Student: The target is a DUF4258 domain-containing protein from Sphingomonadaceae: MIGTHYAVNAPMTNHALCRQQQRSIPQAVIDALLDFGERRPAGDGAESVYFTKRTWRRFASYVGVAVKGFERYRSCYVIEARDGTIVTAAFRH

The starting minibinder is: SEELRRFIEEQLREFRRYVEELRRELEAAGGSSREAIQRFAGEVALHALSFLRRVRVAIAQDLAARQ

Folding the sequences together gives this model.
């Protein structure tokens, strides 16, 4: 496929976008999870992407004191399909 | 590719525009407190992360499309 337009953000299913909006999860949190998060298989080639203590600390070190506004998202995770599509975004308990 | 280069240049221009907007906000807020400067730096870092991700993905897409 010849694309005439590069994606600005990781593609998301309608379900994941709806959950992101309902839970008011900032795009910066999605981006941080994709770059810093620990990954674990979630079936069918998908991965669960989430913060551990270590990966959160790396993220916090990167952004400095600005991380204080993001502490409530430490329990966020995404499920990323094999093709890079975000199929859910939510909070863990 | 020329399309990839133009896309990257567009992303860089958008990043610069955002940083300039943040700089103006910092100056309007007085611009002198350590907390305000540190918050500015952290917000720049967040947008830089998003910019770099978009560039990495675009490069991968361009390489995948080449024969």
């Amino acid at each position: 496929m010849i694309g005439t337009h590069y994606a600005v953000n990781a593609p998301m299913t309608n379900h994941a976008l709806c959950r992101q909006q309902q839970r008011s999860i900032p795009q910066a949190v999605i981006d941080a999870l994709l770059d810093f998060g620990e990954r674990r298989p979630a079936g069918d080639g998908a991965e669960s992407v989430y913060f551990t203590k270590r990966t959160w600390r790396r993220f916090a070190s990167y952004v400095g004191v600005a991380v204080k506004g993001f502490e409530r998202y430490r329990s966020c995770y995404v499920i990323e399909a094999r093709d890079g599509t975000i199929v859910t975004a939510a909070f863990r308990h | 590719s020329e399309e990839l280069r133009r896309f990257i240049e567009e992303q860089l221009r958008e990043f610069r525009r955002y940083v300039e907007e943040l700089r103006r906000e910092l100056e309007a807020a007085g611009g002198s407190s350590r907390e305000a400067i540190q918050r500015f730096a952290g917000e720049v870092a967040l947008h830089a992360l998003s910019f770099l991700r978009r560039v990495r993905v675009a490069i991968a897409q361009d390489l995948a499309a080449r024969q």

All structures and outcomes here are computed predictions, with nothing measured in a lab.

Does predicted binding go up, go down or stay flat with L4I+R56P?

Tutor: Down. In the parent, binder Leu4 rests against target Tyr6, and binder Arg56 forms a salt bridge with target Asp35. The variant has no reliable pose. Proline removes the charge and may disrupt helix 2, but neither mutation is tested alone.

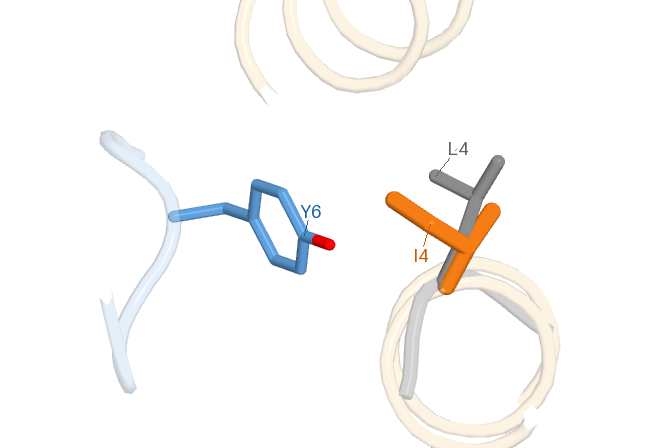
L4I overlaid on the parent's pose near target Tyr6, with the old side chain gray, the new one orange and the target blue. These views use one predicted model apiece and draw its polar contacts as dashes; the discussion ignores those that don't recur across predictions.

Student: Would R53L be expected to mature affinity?

Tutor: No, predicted affinity erodes. Binder Arg53 lies against target Asp31 and Leu34 and pairs with Asp35. Leucine cannot complement those acids, which may be why the binder is no longer placed with confidence.

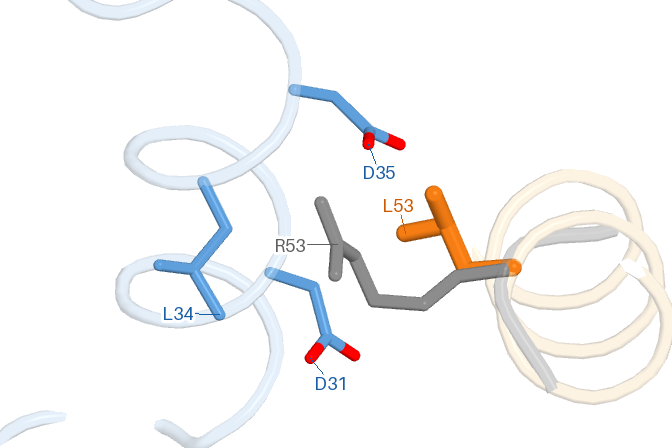
R53L overlaid on the parent's pose, with target Asp31, Leu34 and Asp35.

Student: Should Q38M+R53M bind better or worse than the parent?

Tutor: Worse, by prediction, with an uncertain pose. It replaces binder Gln38, which touches target Val65, and the arginine paired with target Asp35. Methionine is long but neutral, so losing that charge is a plausible cause.

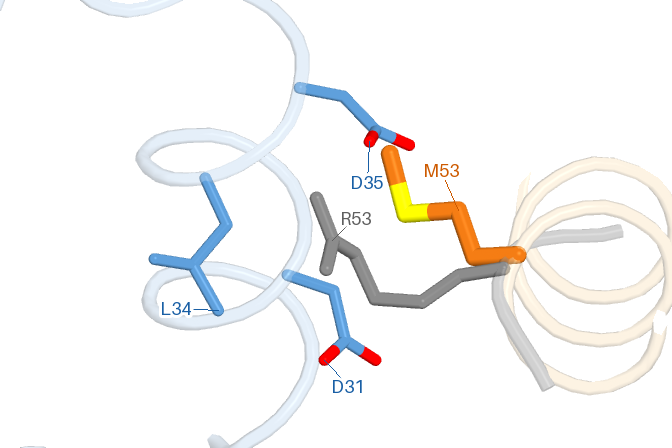
R53M overlaid on the parent's pose, with target Asp31, Leu34 and Asp35.

Student: Up, down or flat for S1Q+L46A?

Tutor: Predicted binding goes down. Binder Ser1 only grazes target Tyr6, whereas Leu46, on helix 2, nestles among target Ala28, Phe59, Val63 and Phe70. No dependable pose emerges, perhaps because alanine leaves that hydrophobic patch unfilled.

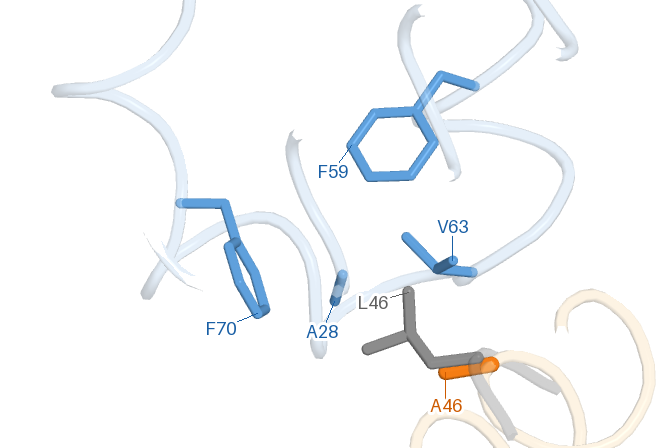
L46A overlaid on the parent's pose, with target Ala28, Phe59, Val63 and Phe70.

Student: Is E43V+A58G an affinity-maturing change?

Tutor: Yes, predicted affinity improves, and this becomes the parent. Binder position 43 skims target Ala66 before and after, while Gly58 gives up alanine's contact with target Tyr6. The pose shifts: binder Leu46 reaches target Ala32, binder Ser50 moves its hydrogen bond from target Asp31 to Asp35, and binder Leu49 loses its Asp31 contact and its backbone hydrogen bond to target Tyr62. Removing a charge beside a nonpolar surface may help, but the mutations' effects cannot be separated.

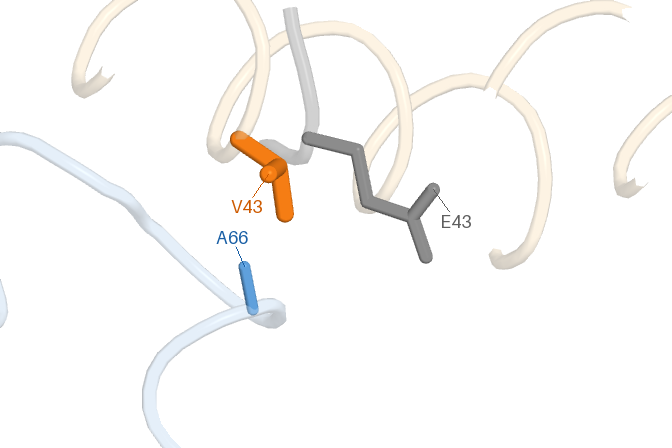
E43V beside target Ala66.

Student: Does V43A+L49M+R54S bind better or worse than this parent?

Tutor: Far worse, as modelled, with no trustworthy pose. Besides trimming binder Val43, it changes Leu49, which sits against target Asp35, Phe36 and Tyr62, and removes binder Arg54's salt bridge to target Asp31. Both packing and charge pairing could suffer.

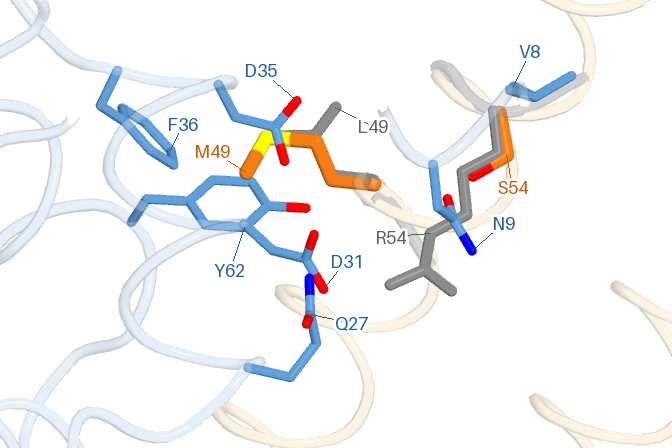
L49M+R54S overlaid on the parent's pose, with target residues including Asp31, Asp35, Phe36 and Tyr62.

Student: Which way does I59T move binding?

Tutor: Down, in the prediction, and the pose becomes uncertain. Binder Ile59, on helix 2, has no consistent target contact, so the contacts don't explain this.

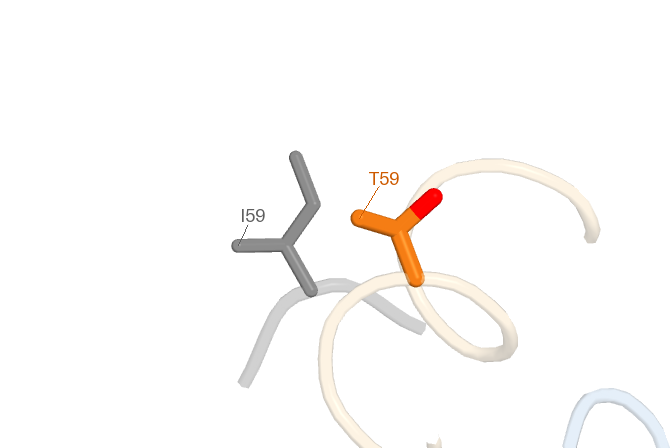
I59T, with no target residue close enough to draw.

Student: Would R53V+A65R mature affinity?

Tutor: No, computed affinity falls sharply, and no clear pose remains. Binder Ala65 has no regular partner, but Arg53 in this parent bridges both target Asp31 and Asp35. A short, neutral valine can do neither, making it the likelier culprit.

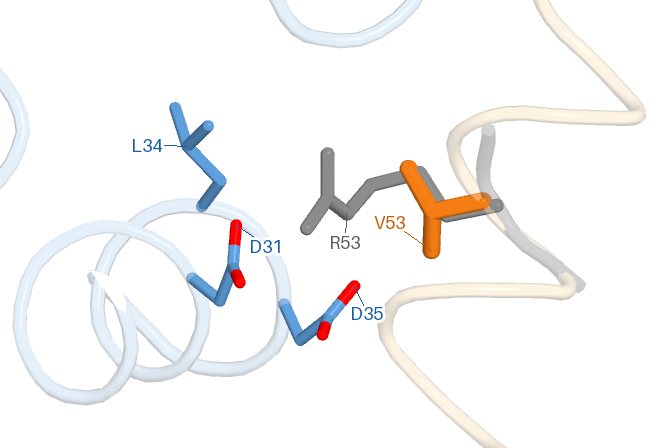
R53V overlaid on the parent's pose, with target Asp31, Leu34 and Asp35.

Student: Better or worse with R39W+L46D+R54F?

Tutor: Predicted binding is far worse, without a credible pose. In the parent, binder Arg39 leans on target Val65 and Ala66, binder Leu46 on target Ala32, Phe59 and Phe70, and binder Arg54 pairs with target Asp31. Burying an aspartate among aromatic rings is probably costly, though all three mutations may contribute.

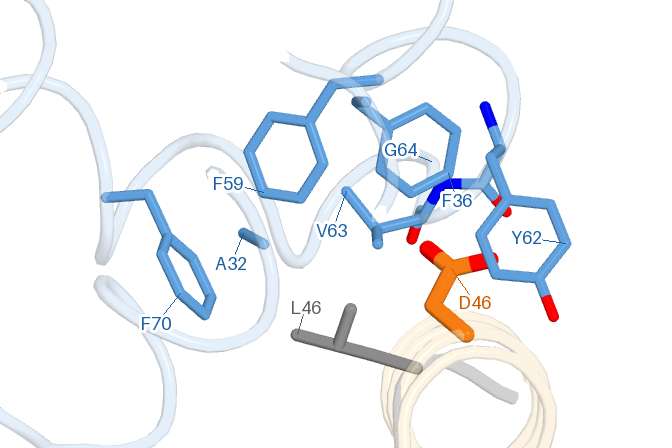
L46D overlaid on the parent's pose, with target residues including Ala32, Phe59 and Phe70.

Student: Is binding up, down or flat with L22A+G58A+Q61R?

Tutor: Up, by prediction, so all three are carried forward. Binder Gln61 only brushes target Tyr6 and Asp83, but the longer Arg61 hydrogen-bonds to the Asp83 backbone. Binder positions 22 and 58, the latter back to alanine, make no lasting contact. As the pose shifts, binder Ser50 meets target Ala28 and returns its hydrogen bond to Asp31, while binder Leu49 regains target Asp31 and binder Leu46 leaves target Ala32. The arginine's new bond may help, although no variant isolates it.

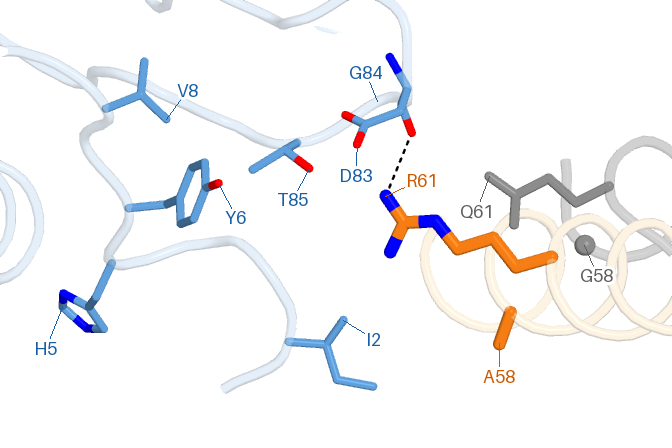
Q61R+G58A, with target residues including Tyr6, Asp83, Gly84 and Thr85.

Student: Does S50H count as affinity maturation?

Tutor: No, modelled affinity drops steeply. Binder Ser50 fits against target Ala28 and hydrogen-bonds to Asp31. With histidine the binder finds no convincing placement, suggesting that the ring is too bulky for this spot.

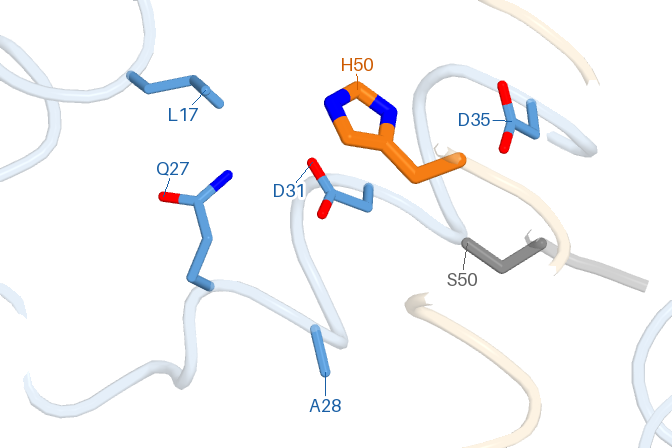
S50H, with target residues including Gln27, Ala28, Asp31 and Asp35.

Student: How does G42A+A45F+R54N compare with the parent?

Tutor: It is predicted to bind far worse, with its pose unresolved. Binder Gly42 lies near target Val63 and Ala66, and binder Ala45 touches target Tyr62 and shares a backbone hydrogen bond with it. Larger residues may crowd that close approach. The variant also loses binder Arg54, which contacts target Gln27 and pairs with Asp31.

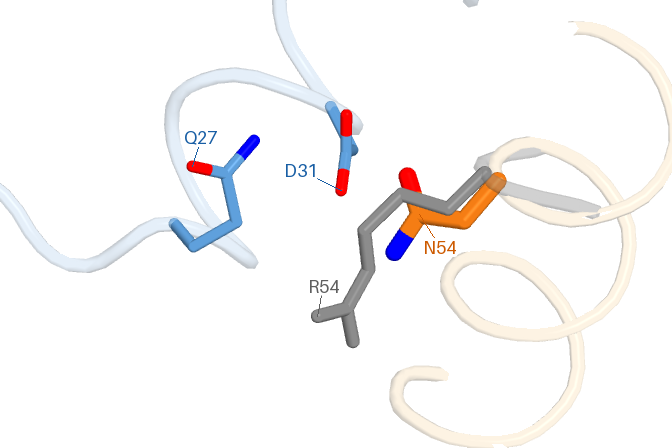
R54N overlaid on the parent's pose, with target Gln27 and Asp31.

Student: Up, down or flat for S32D?

Tutor: Predicted binding goes up, making this the parent. Position 32 is in a binder loop, where neither serine nor aspartate steadily touches the target. The pose shifts, but the contacts offer no explanation for the gain.

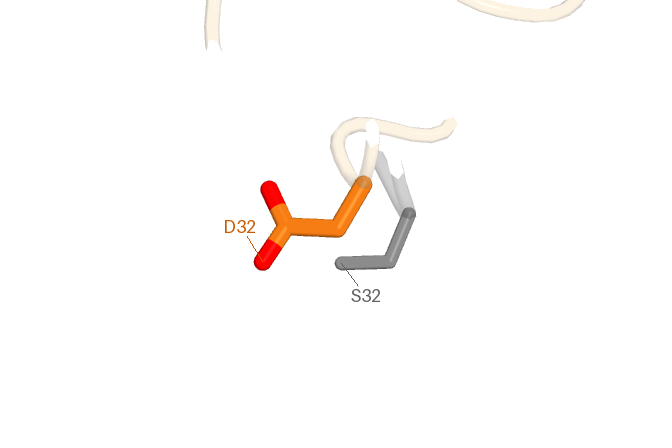
S32D, with no target residue near enough to show.

Student: Would L49A mature affinity?

Tutor: No, it greatly erodes predicted affinity. Binder Leu49 spans target Asp31, Phe36 and Tyr62, whereas alanine reaches only Tyr62. The pose shifts and binder Arg53 gains a salt bridge to target Asp31, which apparently cannot make up for the lost packing.

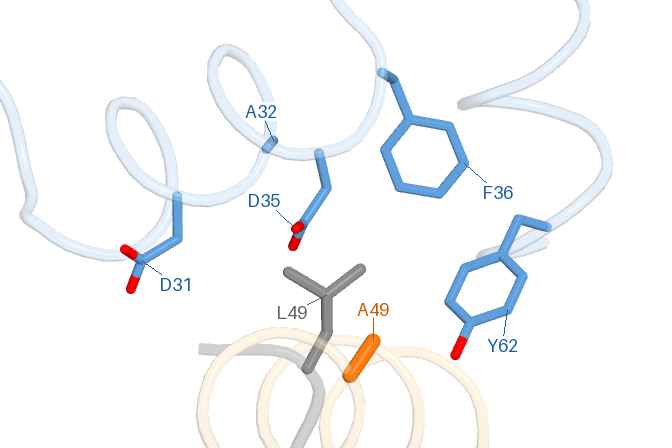
L49A, with target Asp31, Ala32, Asp35, Phe36 and Tyr62.

Student: Is V43W+L46S+R53M better or worse than the parent?

Tutor: Far worse in predicted binding, and its placement is unreliable. Binder position 43 gains bulk near target Ala66, a small polar serine replaces the leucine against target Ala28, Phe59 and Phe70, and methionine cannot form the salt bridge to target Asp35. Binder Arg53 sits near the target's own Arg39, but any relief from that repulsion seems outweighed.

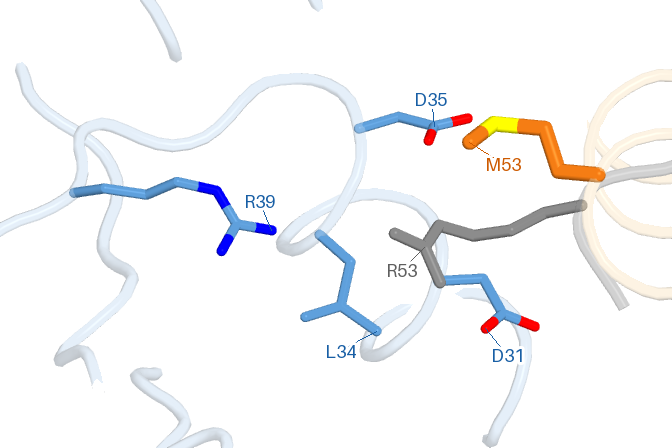
R53M overlaid on the parent's pose, with target Asp31, Leu34, Asp35 and Arg39.

Student: Which way does binding go with Y18E+L63R?

Tutor: Up, as computed, and both mutations are kept. Binder positions 18, on helix 1, and 63, on helix 2, have no persistent target contact before or after. Binder Leu49 stops touching target Asp31, which doesn't account for the improvement.

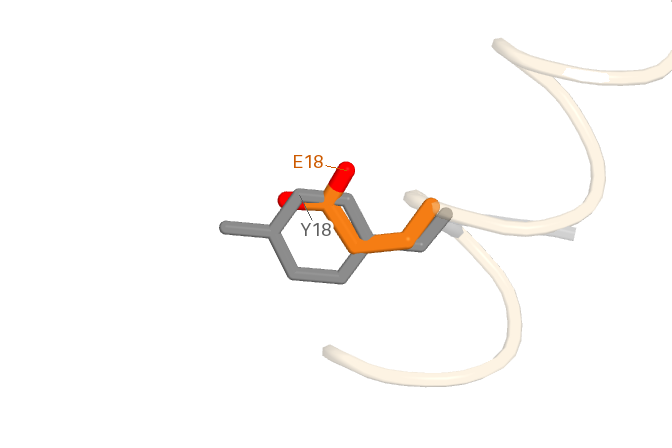
Y18E, with no target residue within drawing range.

Student: Is L52A+I59T affinity-maturing?

Tutor: No, predicted affinity stays about flat, so the parent stays. Neither binder position engages the target steadily, old or new, though binder Arg56 gains a salt bridge to target Asp35. I59T alone hurts an earlier parent, so its effect seems to depend on the surrounding sequence.

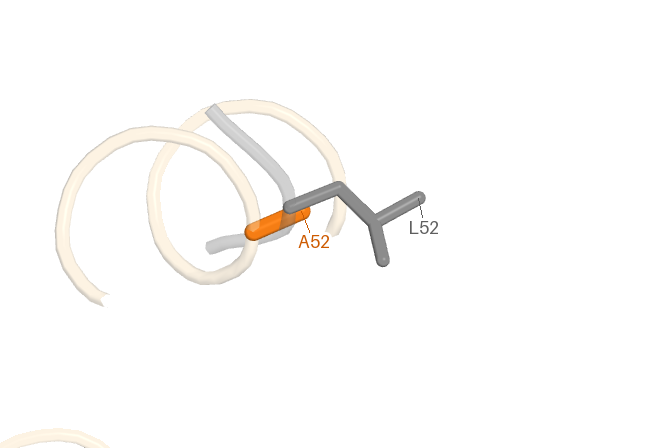
L52A, with no target residue close enough to draw.

Student: Would G42F+L46K bind better or worse?

Tutor: Far worse, by prediction, and in a different pose. Binder Phe42 contacts target Gly69 and Phe70, where glycine only skirted Val63 and Ala66. Binder Lys46 keeps target Ala28 but loses Phe59, Val63 and Phe70. A charge probably suits that patch poorly, and the added ring may displace the helix.

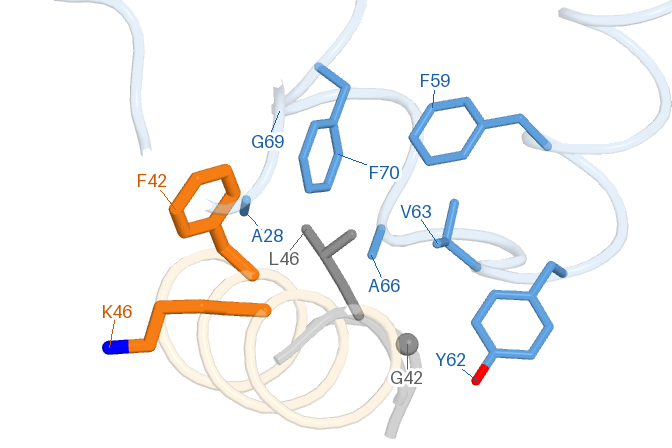
G42F+L46K, with target residues including Ala28, Phe59, Val63, Gly69 and Phe70.

Student: Which design is best overall?

Tutor: The one carrying Y18E+L22A+S32D+E43V+Q61R+L63R, predicted to bind far better than the start, with a confidently modelled interface: SEELRRFIEEQLREFRREVEEARRELEAAGGDSREAIQRFAGVVALHALSFLRRVRVAIARDRAARQ

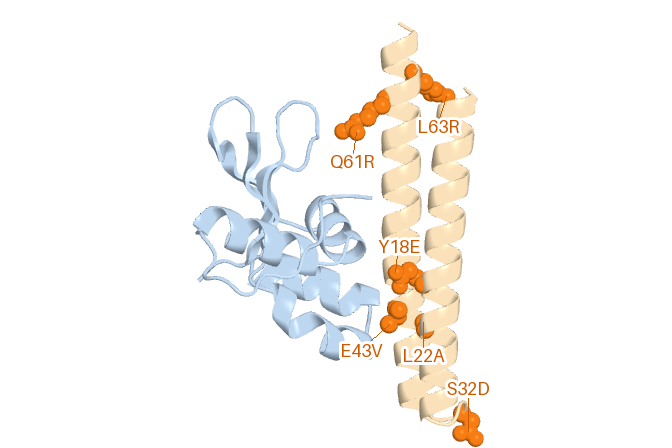
The whole final complex, target pale blue and binder pale orange, with side chains that differ from the start as orange spheres.

Student: What does this target want from a binder?

Tutor: The predictions favor an interface carried by helix 2. On the hydrophobic side, they favor binder Leu46 against target Ala28, Phe59, Val63 and Phe70, and binder Leu49 against target Phe36 and Tyr62, with small residues at binder positions 42 and 45.

On the acidic side, they favor a small hydrogen-bonding residue, binder Ser50, at target Asp31, and positive charges, binder Arg53 and Arg54, at target Asp35 and Asp31 respectively. At the edges, binder Arg39 rests on target Ala66 and binder Arg61 reaches the backbone of target Asp83.

They disfavor shrinking Leu49, putting histidine at 50 and neutralizing Arg53, each seen in a single binder mutation. Small or charged residues at 46, bulk at 42 or 45, loss of Arg54 and proline within the helix also look unfavorable, though only combined mutations support that. Some predicted gains come from positions without steady target contacts, so those are worth exploring too.